User: An arginine on one helix of this target lies against a tryptophan, a tyrosine and a serine of my nanobody. The target is YhcF, a DNA-binding transcriptional regulator of the GntR family.

Target: MGDDFHPAQPIYLQLVDRICREIVRGDRKPGDRLPSVRDMAVQAGVNPNTVQRVYTELERMQVVLTRRGQGTFVTEDAERLRALREDLMHERIEAFVRDMAEMGFTGDEIVRGVQAFVEGGTRE

Starting nanobody: QVQLVESGGALVQPGGSLRLSCAASGFGVSRGNMRWYRQAPGKEREWVAGIYGGKGITSYEDSVKGRFTISRDDARNTVYLQMNSLKPEDTAVYYCAKSPSLLWYSINAYWGQGTQVTVSS

This is the structural model for those sequences.
């Protein structure tokens, strides 16, 4: 994990999103131990207080759990992880659709445009 | 424009119950991450409860588990905090908050104006 953070967006939010993506795509498996707050801070190039905030937020979301004296672990709740995957997708779709609607595109235009793009990539 | 308006705060006796409401506008609560915070006089604002994602996963601060319930009504675009078995230490201004996200429209946390809950005999 490098220091690829976007400068205009809060680093803590980017790190939450990065960890959630790693979990959903399987790079971090259910039950895996996350790096310590100190090690993650070094790995991500951020303040340890930022990492603590990230881990607290992930725990409140029930994506990770902390075992006292042992560290922070990815949840083994498969249903929660499926829900997380759906939530990440829905959040992106909602933002995209809202942006398109602000430009005046109708729902039908948006669906057709997305379908054409996906089908064009699939055919190639 | 994102707005959050809390209501339902009142003076109640210990052991009593209240339901707080947080009416949202400018975004939908149905798949978002919504939270309740509280702030007692002279203390820092503290997280109380959250409801996360489309499945509505709930999480609670230890001191309120089993007594408080966060929920939402998608049709009314409203988040609730049902507070039972109230104690004097629950006295605070309660704030509804929308969690920030990486999306263009959501990188800022949004807060309501707060609603006062007073638990006193």

How do they meet?

Model: That arginine is target R60, touching binder W47, Y52 and S59, with each chain numbered sequentially rather than by an antibody scheme. Binder framework residue R35 forms a salt bridge with target E57. CDR1 reaches target H90, CDR2 reaches Q62, R80, A83 and D87, and CDR3 meets L13, D17, E91 and A95. All structures here are computed, and every outcome is a prediction drawn from a modeled interface, not a measurement.

User: What does Y52W+I57L+L102N do to the binder?

Model: It is predicted to be severely damaging. In the parent sequence, meaning the best design so far, binder Y52 rests on target R60 and M61, I57 on Q62 and R80, and L102 on D17. The variant cannot be placed reliably, so its new contacts are unknown and no single edit takes the blame.

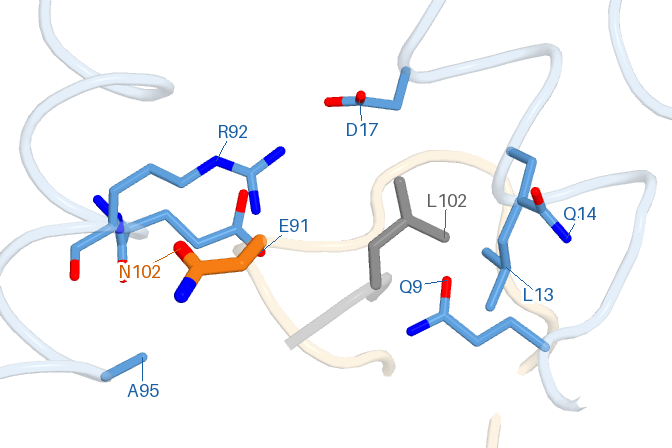
L102N is overlaid on the parent's pose near target L13, Q14 and D17, with the old side chain gray, the new one orange and target residues blue. In every panel, a dashed line is a polar contact in that particular model; the description keeps to bonds found in a majority of the models.

User: And R31G+R35Y?

Model: This pair is also predicted to be very damaging. Binder R31 hydrogen-bonds to target H90, and binder R35 pairs with target E57. No dependable pose emerges, but glycine lacks a side chain and tyrosine lacks the charge, so both interactions plausibly suffer.

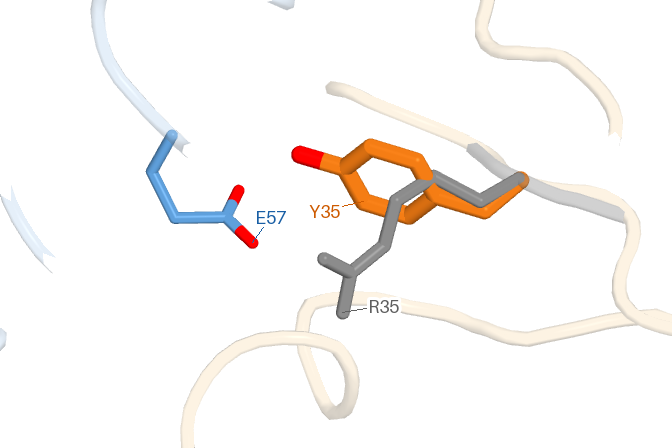
R35Y is laid onto the parent's pose beside target E57.

User: What about R31Q+S101G+I107V?

Model: The prediction is strongly damaging. Besides altering the partner of target H90, it removes the binder S101 hydroxyl, a likely loss of the hydrogen bond to target E91. Binder I107 only grazes target P10 and L13. Where the replacements sit is uncertain.

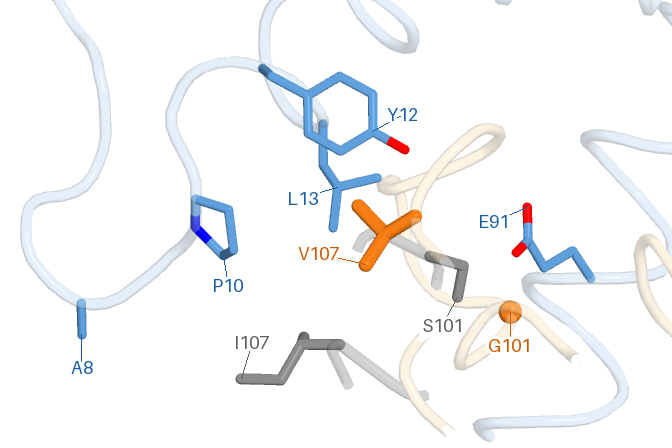
I107V and S101G appear on the parent's pose with target P10, L13 and E91.

User: How does R31S+Y105D fare?

Model: It is predicted to be highly damaging, with no trustworthy placement. Binder Y105 has no consistent contact to lose, so shortening R31 beside target H90 is a reasonable suspect, though that edit is not isolated.

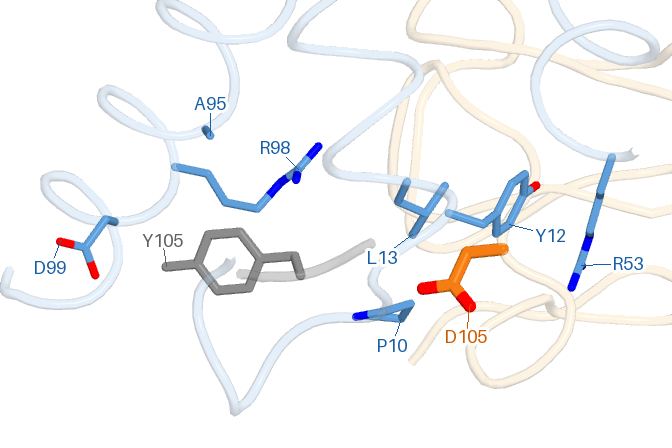
Y105D is superimposed on the parent's pose, with target Y12, R53, R98 and D99 drawn.

User: And P100V+L102K?

Model: Together they are predicted to be severely damaging. Binder P100 lies against target L13, and binder L102 against target D17. Lysine could in principle pair with that aspartate, but no reliable pose supports this. Losing proline's rigidity may also change the shape of CDR3.

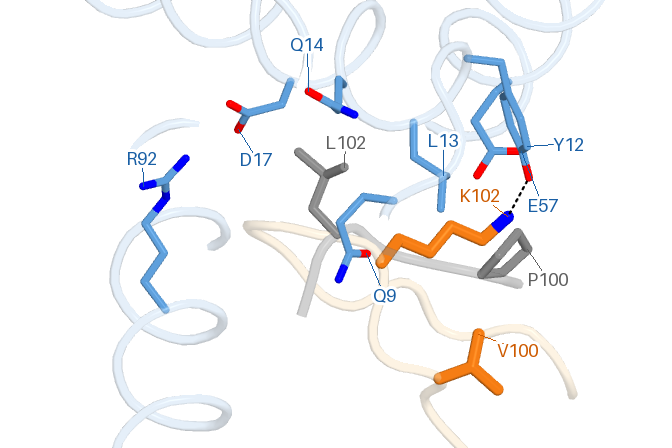
L102K and P100V are shown with target Y12, L13 and D17.

User: What happens with R31S+P100L+Y105F?

Model: A strongly damaging effect is predicted. The binder's Y105F only removes a hydroxyl from a residue without a stable partner, so disturbed contacts with target H90 and L13 seem likelier causes. The pose is too uncertain to confirm that.

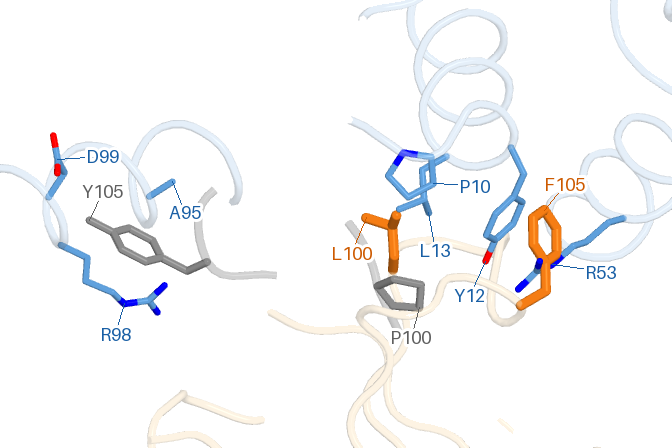
Y105F and P100L are set on the parent's pose with target Y12, L13 and D99.

User: What about W104S+S106E+I107D?

Model: This variant is predicted to be advantageous and becomes the parent sequence. Binder W104 and S106 have no lasting contacts beforehand. Afterward, S104 brushes target R98, E106 remains unengaged, and D107 skims target A8 and P10. Binder L102 also gains contact with target Q9. Making loosely engaged hydrophobic residues polar may help the loop settle, but these light contacts explain little.

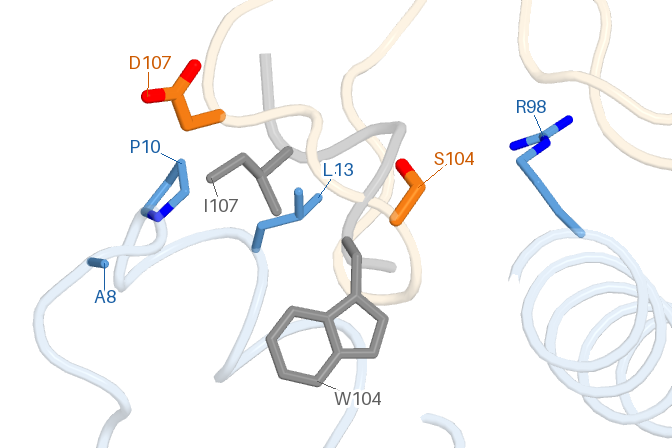
I107D and W104S are shown with target A8, P10, L13 and R98.

User: From there, what does K55L+L103H+Y105R do?

Model: It is predicted to be damaging. The pose shifts, with binder L55 keeping target A83 and adding E79. Binder H103 lies against target E91 and R92, as leucine does in the parent sequence, while R105 loses tyrosine's faint touch on target D99. Removing a positive charge near acidic target E79 may contribute.

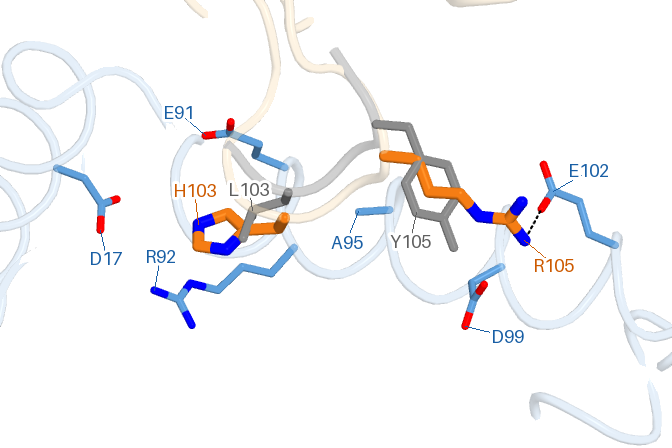
L103H and Y105R are drawn with target E91, R92 and D99.

User: And G53R+S59Q+L103Y?

Model: These edits are predicted to be very damaging. Binder G53 sits just within reach of target D87, S59 hydrogen-bonds to the backbone of target R60, and L103 leans on target E91 and R92. Every replacement is larger, so crowding is possible, although the variant has no credible pose to inspect.

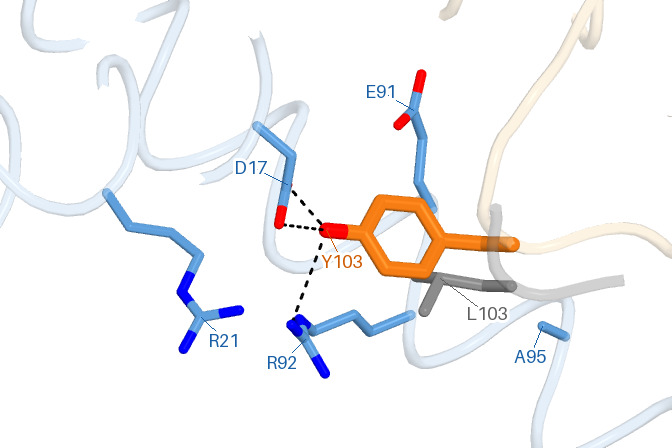
L103Y appears with target E91, R92 and A95.

User: How about I57L+L103Y+S104D?

Model: Again the prediction is severely damaging, and the placement is unresolved. The edits change the branching against target Q62 and R80, add a ring by target E91 and R92, and put an acid near target R98. Their effects cannot be separated.

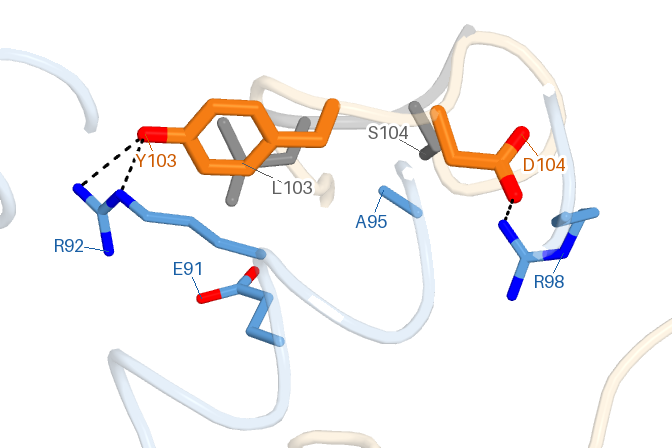
L103Y and S104D are shown with target E91, R92 and R98.

User: What does I57W+T58N+L102H give?

Model: It is predicted to be highly damaging. Binder W57 keeps target R80 but trades Q62 for E79 and A83, while N58 preserves the backbone hydrogen bond to target Q62. Binder H102 retains target Q9 and D17 but loses leucine's contacts with L13 and Q14. Since the backbone hydrogen bonds at these positions survive, poorer side-chain fit is a plausible cause.

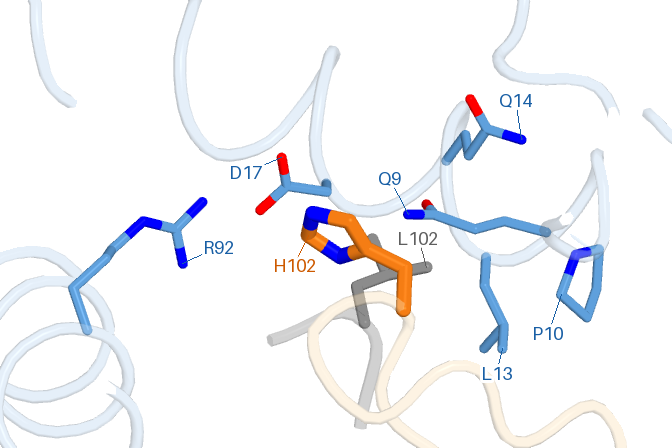
L102H is drawn among target Q9, L13, Q14 and D17.

User: And G53M+T58Q?

Model: That pair is predicted to be strongly damaging, leaving no convincing pose. Binder T58 bonds to target Q62 through the backbone, which glutamine could also do. Binder G53, near target D87, may need glycine's smallness or flexibility, but that is an inference.

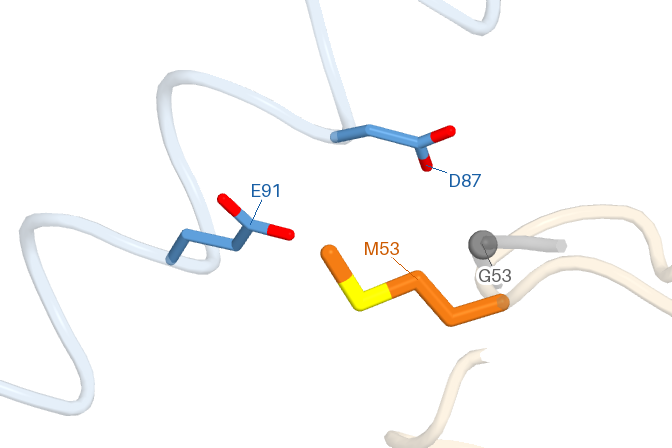
G53M is shown with target D87 and E91.

User: What about Y52F+G53K+I57L?

Model: The expected effect is very damaging. These CDR2 edits remove a hydroxyl near target R60 and M61, replace the glycine by target D87, and reshape the side chain against target Q62 and R80. The new contacts cannot be read with confidence, though the result fits a loop with little room for change.

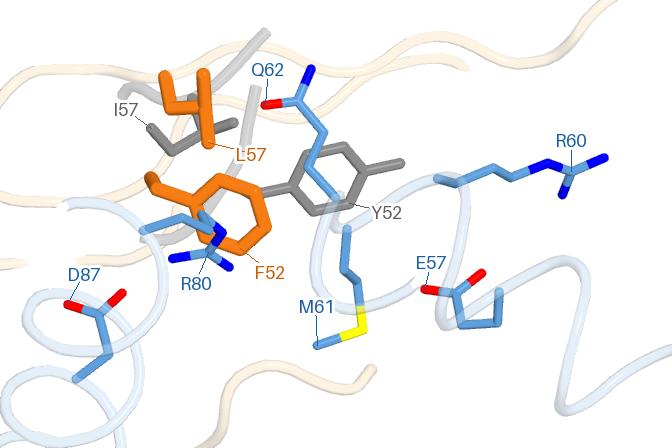
I57L and Y52F appear with target R60, M61, Q62 and R80.

User: How does K55R+L102F+Y105D fare?

Model: It is predicted to be advantageous, and all three edits enter the parent sequence. Binder R55 keeps target A83 and adds salt bridges to E79 and E86, which suits arginine's broad charged group. The pose shifts: binder F102 leaves the patch around target Q9 and D17 for M61, D87, L88 and E91, with a backbone hydrogen bond to E91. Binder D105 hydrogen-bonds to target Y12, touches E57 and forms a salt bridge with target R53.

Elsewhere, binder L103 moves from target E91 and R92 to D17 and L88, D107 meets target R53, and P100 loses target L13. The new charge pairs and nonpolar contacts may all contribute. Y105D also appears in an earlier variant predicted to be damaging, so context seems to matter.

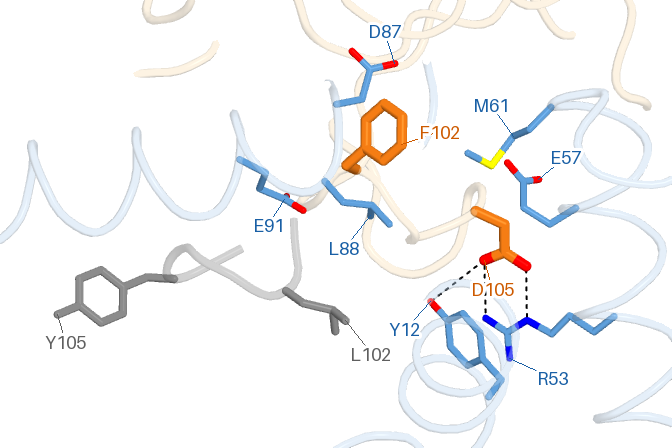
L102F and Y105D are shown with target Y12, R53, M61 and L88, with the old binder laid onto the new pose.

User: And F102L+S104W?

Model: This is predicted to be advantageous too, and is carried forward. Both edits restore starting residues, now in different surroundings. Binder L102 still lies against target D87 and L88 and keeps the backbone bond to E91, while L103 leaves target L88 and takes over M61. Where serine only grazes the target, binder W104 rests on target E57 and makes a backbone hydrogen bond to Y12.

Binder S59 also gains target Q62. Against that, binder D105 loses its packing with target Y12 and its salt bridge to R53, and binder R35 comes near the like-charged target R60. A better overall CDR3 fit may outweigh those costs.

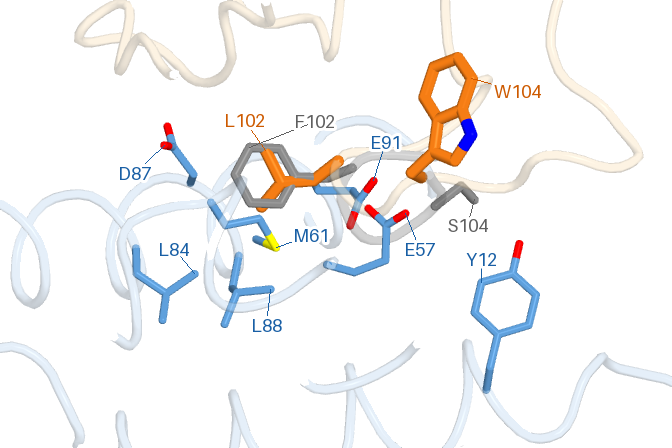
F102L and S104W are drawn with target Y12, E57, M61, D87 and L88.

User: Which design ranks highest, and what does this target want?

Model: The best carries K55R+Y105D+S106E+I107D relative to the start. It is predicted to be far better than the starting design, with a confidently modeled interface.

Best sequence: QVQLVESGGALVQPGGSLRLSCAASGFGVSRGNMRWYRQAPGKEREWVAGIYGGRGITSYEDSVKGRFTISRDDARNTVYLQMNSLKPEDTAVYYCAKSPSLLWDEDNAYWGQGTQVTVSS

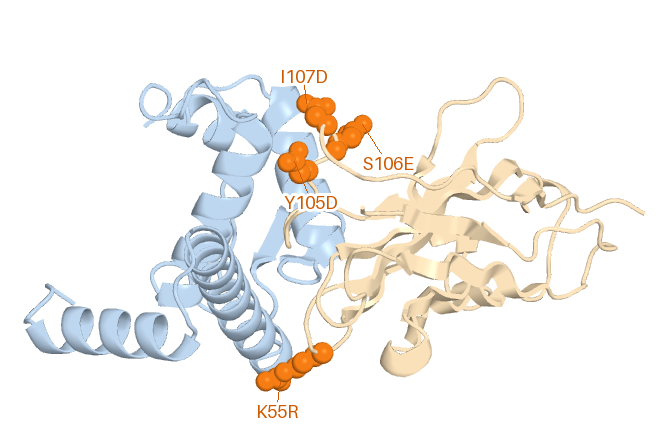
The whole final complex shows the target in pale blue and the binder in pale orange, with side chains that differ from the start as orange spheres.

The predictions favor binder arginines facing the target's acids: R31 by D87 and H90, R35 by E57, and R55 by E79 and E86. Along target R60, M61 and Q62, they favor keeping the binder's aromatic W47 and Y52, branched I57 and small, polar S59, with glycines at binder positions 53 and 54 near target D87.

In CDR3, they favor a hydrophobic stretch followed by an acidic one. Binder L102 meets target D87 and L88, L103 covers target V16, D17 and M61, and W104 lies on target E57. Among the acids at binder positions 105 to 107, E106 pairs with target R53 and makes a backbone hydrogen bond to target Y12.

The predictions argue against replacing binder R31, G53, I57, P100 or L103, since every variant doing so ranks lower. Those edits always come with others, so each warning applies most firmly to the combinations tried.